A binder for this site on an abasic site processing protein from Sphingobacteriaceae has to cover a chemically mixed surface. Lysines, with their oily stems and charged tips, lie among aromatic rings and polar loops, so burying the nonpolar parts risks taking water from groups that then need a new partner. All structures and outcomes here are computed, and none has been measured.

Target sequence: MCARFSLSKADQEIAKTYEVKVIDPFAPSYNTAPGMNSAIITADQPQGIQQYHFGLVPHWAKDVKIGYKMFNAKAETITELPSFKPLMNKGKRCLVLVDGFYEWKTEAGQKQPYRFELTDRDVFAFAGLYSHWHNPQDQQWYRSFSIITTTPNQTVGELHNRMPVILSPEEEKLWLAQDVPAKELLPLLDTYPDEEMKKFRVSKDVNKAVNNYADLILPQNSK

Starting minibinder, 64 residues: MPGDYKDREDLLADYAELNRLLIADGQSLAVLLEIREQFRMDAEDMGEDPDDVAAVYDRIMAAQ

Modelled complex:
Amino acid sequence: MCARFSLSKADQEIAKTYEVKVIDPFAPSYNTAPGMNSAIITADQPQGIQQYHFGLVPHWAKDVKIGYKMFNAKAETITELPSFKPLMNKGKRCLVLVDGFYEWKTEAGQKQPYRFELTDRDVFAFAGLYSHWHNPQDQQWYRSFSIITTTPNQTVGELHNRMPVILSPEEEKLWLAQDVPAKELLPLLDTYPDEEMKKFRVSKDVNKAVNNYADLILPQNSK
Amino acid sequence: MPGDYKDREDLLADYAELNRLLIADGQSLAVLLEIREQFRMDAEDMGEDPDDVAAVYDRIMAAQ
Repeated sequence: MCARFSLSKADQEIAKTYEVKVIDPFAPSYNTAPGMNSAIITADQPQGIQQYHFGLVPHWAKDVKIGYKMFNAKAETITELPSFKPLMNKGKRCLVLVDGFYEWKTEAGQKQPYRFELTDRDVFAFAGLYSHWHNPQDQQWYRSFSIITTTPNQTVGELHNRMPVILSPEEEKLWLAQDVPAKELLPLLDTYPDEEMKKFRVSKDVNKAVNNYADLILPQNSK
Repeated sequence: MPGDYKDREDLLADYAELNRLLIADGQSLAVLLEIREQFRMDAEDMGEDPDDVAAVYDRIMAAQ
């Protein structure tokens, strides 16, 4: 599953790149995992960066504990599943801002983490879906998201059978557009080209989700 | 943490708990199957057998 990523740039630098405001301030994150907050831009507020919970709470949930399990949505079934179909139909689309993500390869009986980056962009976005869920127990609104996944390119496919849907800058604008029917956007949920992606080994320290420091994004030296 | 399981038994125990809560909540079959598939993917990602999740589902549903 696609569940570990980073956004290691300052919030004001990212906002300048995307020509938006920072609504919810944040510090760099080097090892974001499910259950943490992360930076997104939503279709209903495309001029600002907000913090949403990674782990979507679907409309049918009666308790927040039940809902925090939906961190990936497969592009192939996203219009059919009860957690995602209403979000697609209502245009609850978001950009999940990242500067790299992690996947693991088993090498010599141990799980070796790799970091994936784009060769031509520092900050980029996954296609996502968001939910505004009213918790009946505390009468508060909860903001959460899922990452949309697709079939991998060869670069990711050496390690994992899924990859996040990564959008080009033009596709990012289209994914956030409120006046485009969801059916016309399904072709964007496709595999990102190998030529624009690189990977490298990183420290196994990233395996522990509680670790969050700058050295996690650095290439591992060979021994 | 969600999707960060220590071992097979931890994953299956979490799935069984959630599946029983969804049944008690009166959730539709489509929701139950969606959550089963999510856990089957989690098992596959950690190198475990996704059919172990389906076996847990079958045992719970048979007890209904």

The binder meets the target mainly through its first two helices. Each trial alters the working design, the best so far, and is compared with it. Substitutions always refer to the binder.

## Trial 1: E34F

Binder E34, in helix 2, lies against target L81, P82 and S83 and hydrogen-bonds to the backbone and side chain of S83. With phenylalanine there, computed binding goes down. The variant has no reliable placement on the target, but a likely cause is that the ring cannot replace those hydrogen bonds.

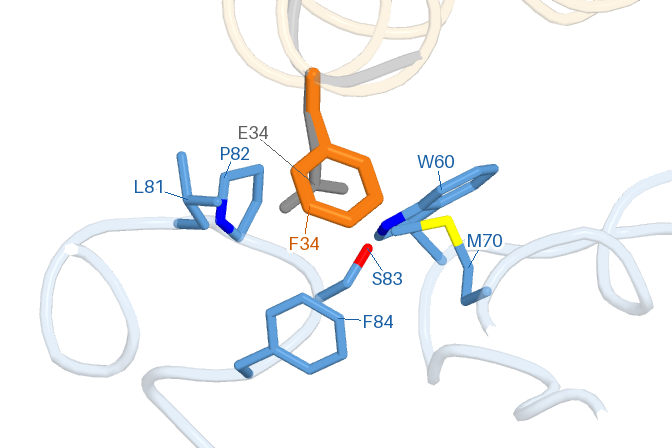
E34F overlaid on the earlier pose near target L81, P82 and S83, with the old side chain gray, the new one orange and target residues blue. Only one of the repeated predictions is pictured each time, with dashes for its possible hydrogen bonds; the text counts only contacts that most of the models share.

## Trial 2: I35K

The neighbouring I35 rests on target W60 and M70. Changing it to lysine is predicted to be neutral. K35 keeps W60 and loses M70, while binder P2 reaches target F71 and binder E44 hydrogen-bonds to target N161. Lysine's hydrocarbon stem may partly stand in for isoleucine.

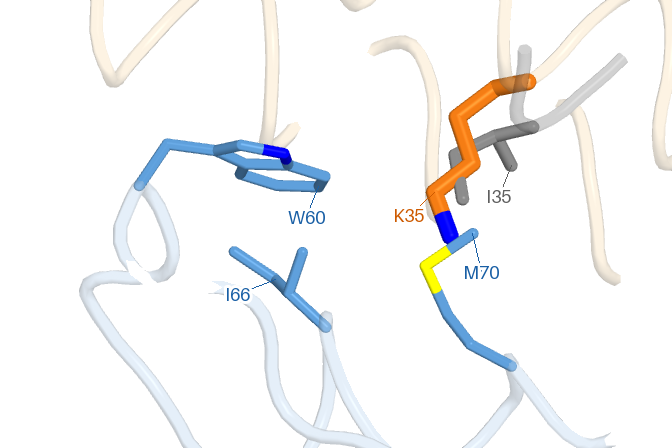
I35K with target W60, I66 and M70.

## Trial 3: Y5I

Y5, in the binder's opening loop, only grazes target K69. The isoleucine variant is expected to bind about as well. I5 sits against target W104, K111 and N207 instead, suggesting that this loop can settle in different places to little effect.

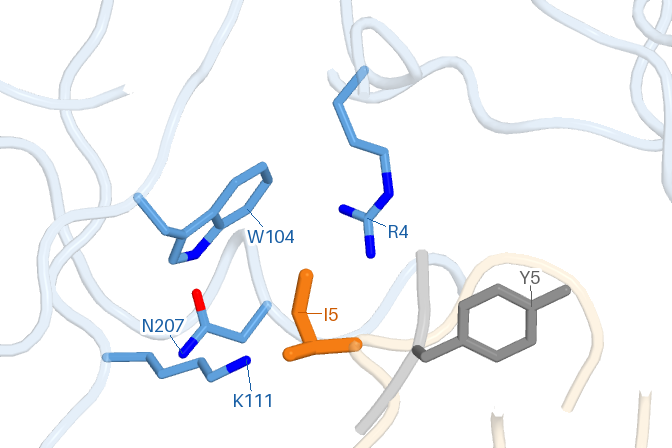
Y5I with target W104, K111 and N207, the old binder overlaid on the new pose.

## Trial 4: E44L

Late in helix 2, E44 makes marginal contact with target N161. Leucine leaves computed binding essentially unchanged. It too just skims N161, and binder P2 gains contact with target F71. The position probably lies too far out for a nonpolar side chain to bury much.

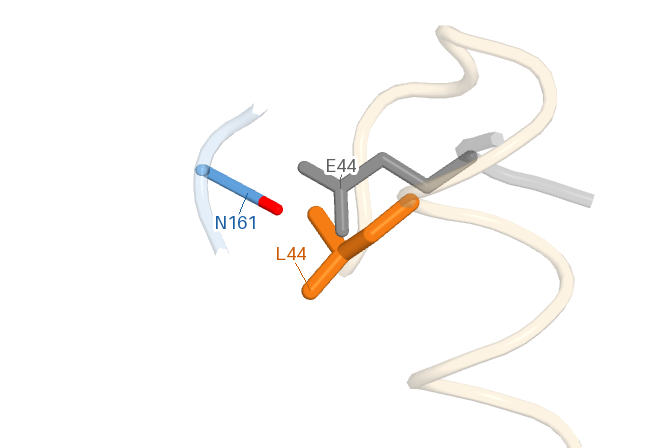
E44L beside target N161.

## Trial 5: Q27F and I35K

Q27, in the loop between the helices, leans on target W60 and hydrogen-bonds to its backbone, while I35 touches target W60 and M70. The double variant is expected to be a weaker binder, and its position on the target is uncertain. Since I35K alone was neutral, suspicion falls on Q27F, which removes the hydrogen-bonding amide, though the two could act together.

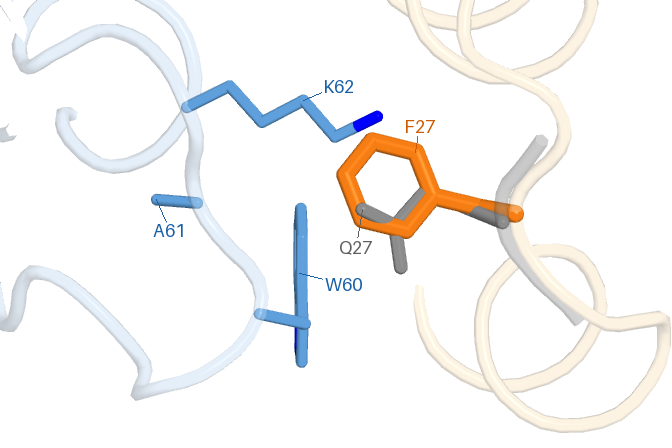
Q27F with target W60, A61 and K62.

## Trial 6: V31M

V31, in helix 2, nestles against target W60 and P82. Methionine here is predicted to be deleterious. No dependable model of the complex emerges, but the longer chain may crowd a space that suits compact valine.

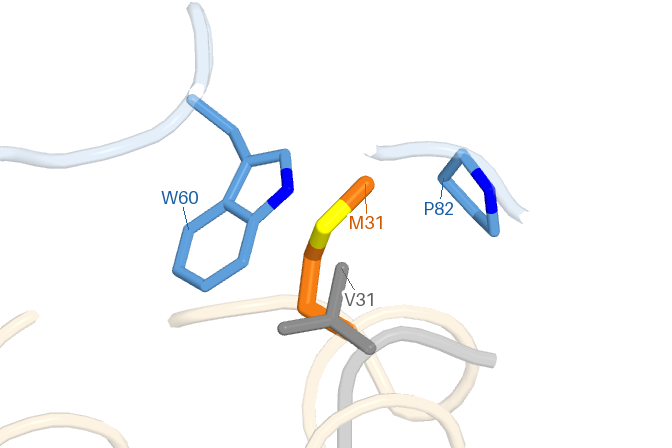
V31M with target W60 and P82.

## Trial 7: M41Q

M41, further along helix 2, lies against target K74. With glutamine in its place, computed binding goes up, and this variant becomes the working design. Q41 keeps the contact and adds a hydrogen bond to K74, plausibly because its amide oxygen suits the lysine's charged tip. Elsewhere, binder Y5 and E44 hydrogen-bond to target K69 and N161 respectively, and binder Y15 meets K69, which may also contribute.

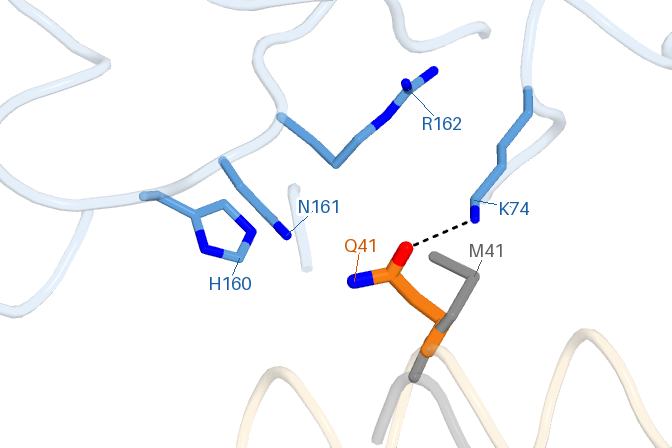
M41Q with target K74, H160, N161 and R162.

## Trial 8: E34M and E44R

E34 holds target S83 by hydrogen bonds, and E44 now hydrogen-bonds to target N161. Replacing both is predicted to be strongly deleterious, leaving no trustworthy pose. Losing the S83 bonds would fit trial 1, but arginine may also be unwelcome near the target's basic residues, and the effects cannot be separated.

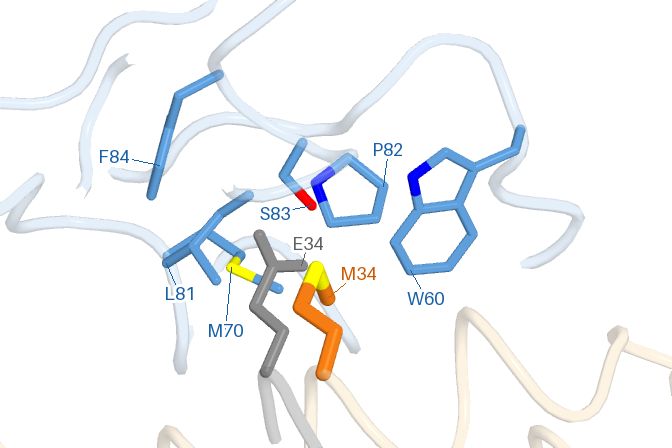
E34M with target L81, P82, S83 and F84.

## Trial 9: E44I

This time E44, with its hydrogen bond to target N161, is replaced alone. Computed binding holds about level. I44 hardly reaches N161, and binder Q38 picks up target K69. The lost bond seems to be worth little, perhaps because water serves as well at this edge.

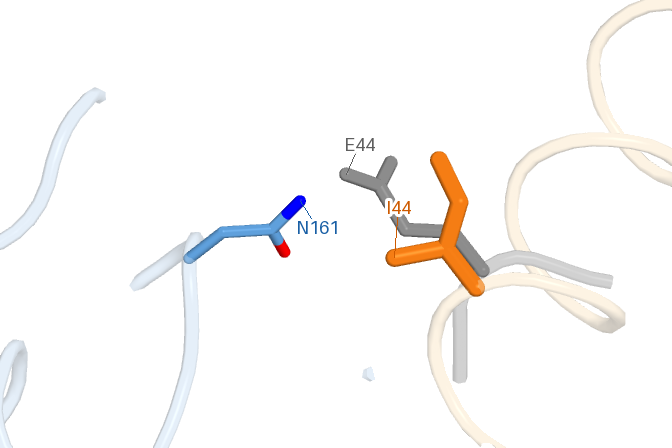
E44I beside target N161.

## Trial 10: L18A

L18, in helix 1, lies against target I66 and K69. Trimming it to alanine is predicted to be neutral. A18 just brushes I66, and the Y5, Y15 and E44 contacts gained in trial 7 disappear. Binder I35 and F39, however, gain contact with target M70 and K69 respectively, which may compensate.

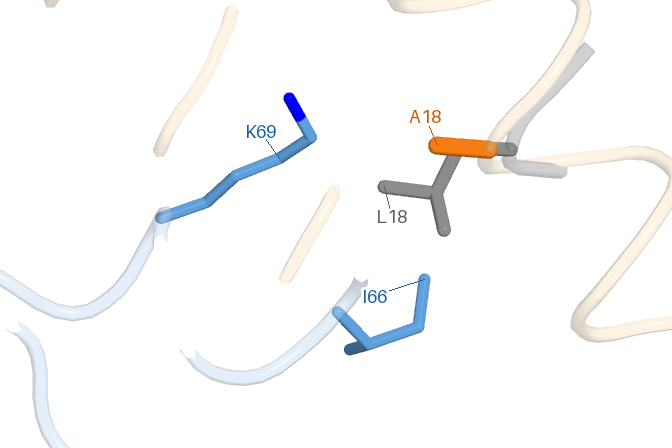
L18A with target I66 and K69.

## Trial 11: E37Y and E44K

In the working design, binder E37 forms a salt bridge with target K74, and E44 bonds to target N161. This variant is expected to be a much weaker binder, and it cannot be placed with confidence. Losing the salt bridge and adding positive charge near a basic surface are both plausible causes, but neither substitution is tried alone.

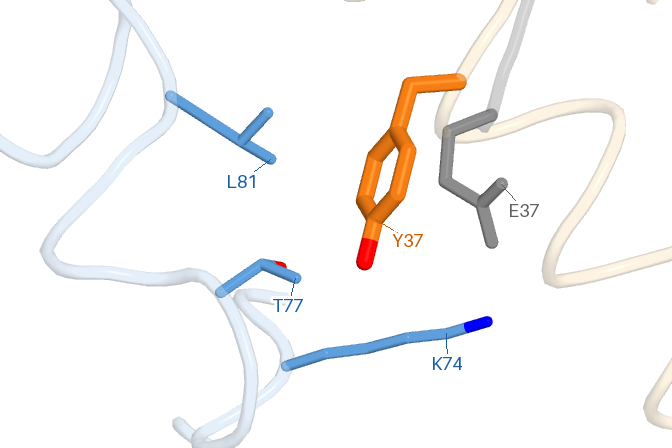
E37Y with target K74, T77 and L81.

## Trial 12: V31M

V31, still against target W60 and P82, is changed to methionine again, now with Q41 present. Computed binding goes down sharply, and again no credible pose results. Seeing this in both backgrounds supports the inference that room here is limited.

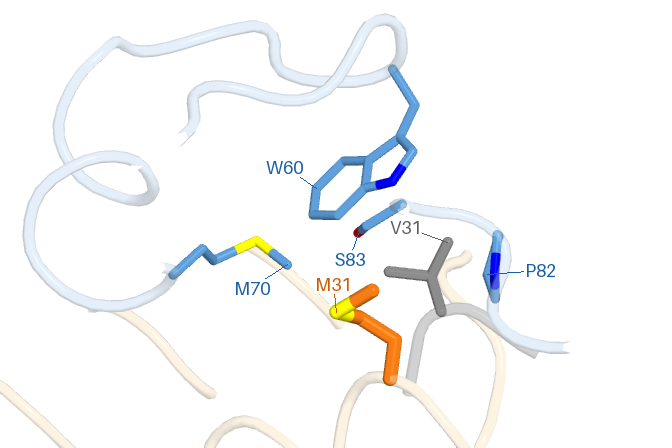
V31M with target W60, M70, P82 and S83.

## Trial 13: E34K and E44Q

These substitutions reverse the charge of E34, the partner of target S83, and neutralize E44, the partner of target N161. Together they are predicted to be highly deleterious, and the binding arrangement is unresolved. Position 44 has already tolerated uncharged residues, so E34K is the likelier cause: lysine cannot accept hydrogen bonds as glutamate does.

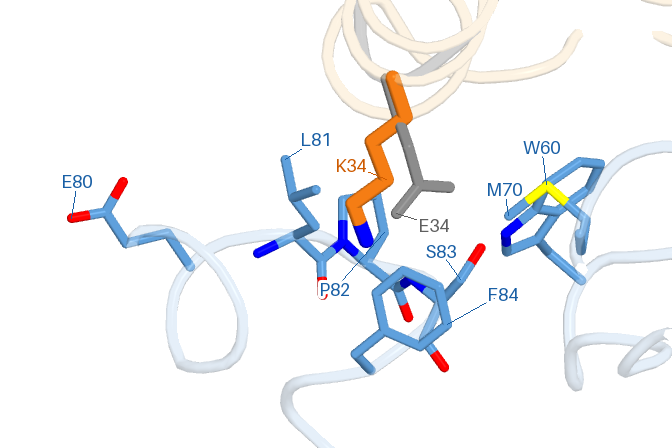
E34K overlaid on the earlier pose, with target E80, L81, P82 and S83.

## Trial 14: A30E and D42N

In helix 2, A30 has only glancing contact with target P82, as D42 does with target M1. The double variant is expected to be a stronger binder and becomes the working design. E30 now rests on P82 and N42 on M1. Binder F39 gains target K69, while binder Y5 and Y15 lose it. Closer contact at either substituted position could explain the gain, so neither can take the credit alone.

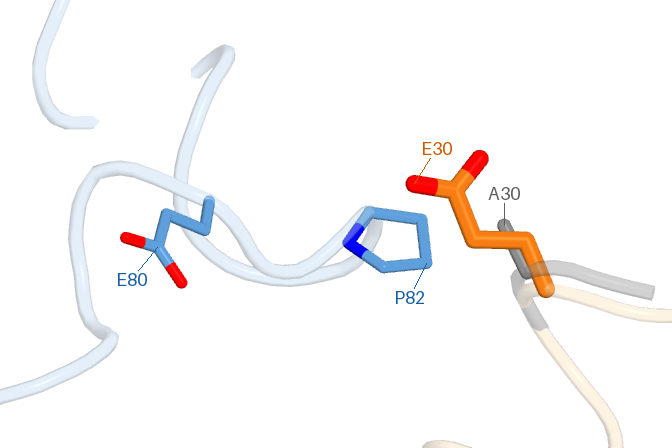
A30E with target E80 and P82.

## Trial 15: E34F

E34, still against target L81 and P82 and bonded to S83, is again changed to phenylalanine. Computed binding goes down steeply, with no convincing pose. The substitutions carried forward evidently do not make up for it, which fits a need for hydrogen bonds to S83.

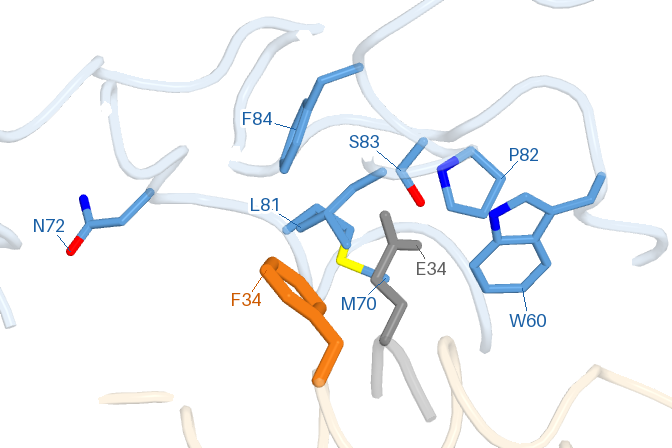
E34F with target N72, L81, P82 and S83.

## Trial 16: D25Q

At the end of helix 1, D25 touches target K62 and hydrogen-bonds to it through the binder's backbone. Glutamine is predicted to be beneficial and is carried forward. Q25 still touches K62 but hydrogen-bonds to target D63 instead. Its longer, neutral side chain can donate to a carboxylate that aspartate would repel, a likely source of the gain. Binder Y5 and Y15 also return to target K69 and binder L18 meets target K65, while binder D45 loses its bond to the backbone of target M1.

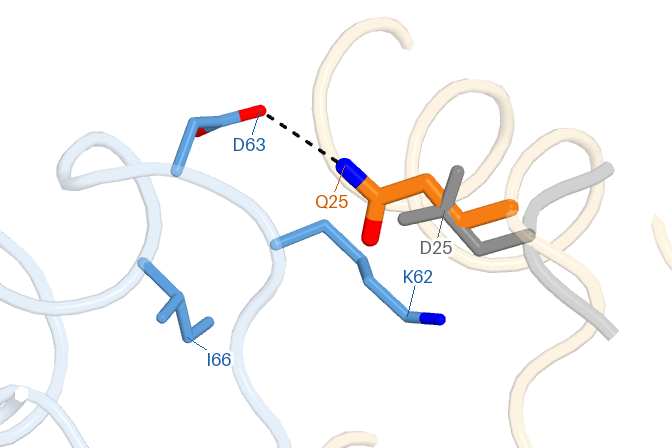
D25Q with target K62, D63 and I66.

## Trial 17: D45S

D45, near the end of helix 2, touches target M1 and H160 and hydrogen-bonds to H160. The serine variant is expected to be a weaker binder. S45 keeps only M1, and binder L18 loses target K65. Serine is probably too short to reach the histidine, and it lacks the carboxylate that suited it.

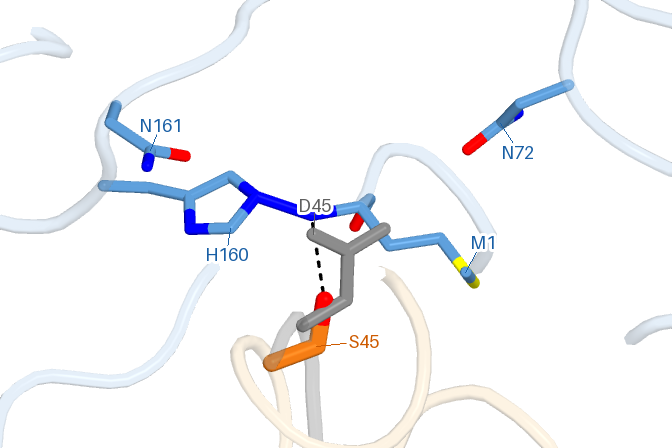
D45S with target M1, N72, H160 and N161.

## The resulting design

The best design overall comes from trial 16 and carries D25Q, A30E, M41Q and D42N. It is expected to be a much stronger binder than the starting design, and its interface is modelled with confidence.

Final sequence: MPGDYKDREDLLADYAELNRLLIAQGQSLEVLLEIREQFRQNAEDMGEDPDDVAAVYDRIMAAQ

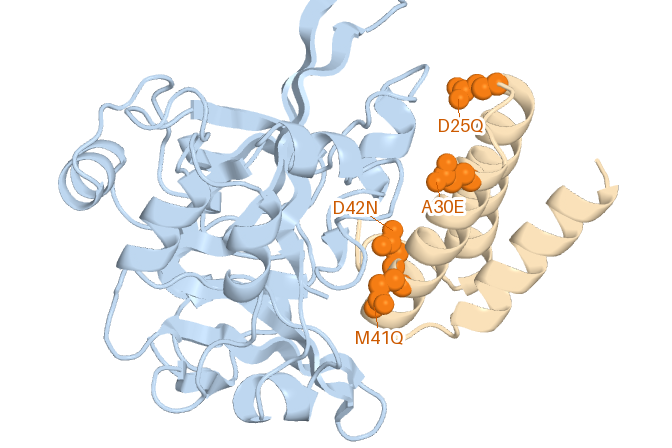
The whole final complex, with the target pale blue, the binder pale orange and side chains that differ from the start as orange spheres.

## What this target wants

The predictions favor a compact nonpolar contact on target W60 and P82, with well-placed hydrogen-bonding groups around it. The best-supported positions are binder 31, where valine is preferred to methionine, and 34, where glutamate engages target S83 and every variant replacing it lowers computed binding. Aspartate at 45 is favored for reaching target H160. Glutamine at 27 and glutamate at 37, partners of target W60 and K74, look worth keeping, though the evidence comes only from paired substitutions.

Predicted gains come from glutamine at 41 beside target K74, glutamine at 25 beside target D63, and the pair E30 and N42. In the final model, N42 hydrogen-bonds to the backbone of target K69 and touches F71, while Q41 touches K74 without its earlier hydrogen bond, so individual bonds deserve cautious reading.

Binder positions 5, 18, 35 and 44 tolerate the single substitutions tried, without predicted benefit. The predictions argue against a longer side chain at 31, against giving up the polar contacts at 34 or 45, and, more tentatively, against making helix 2 much less acidic.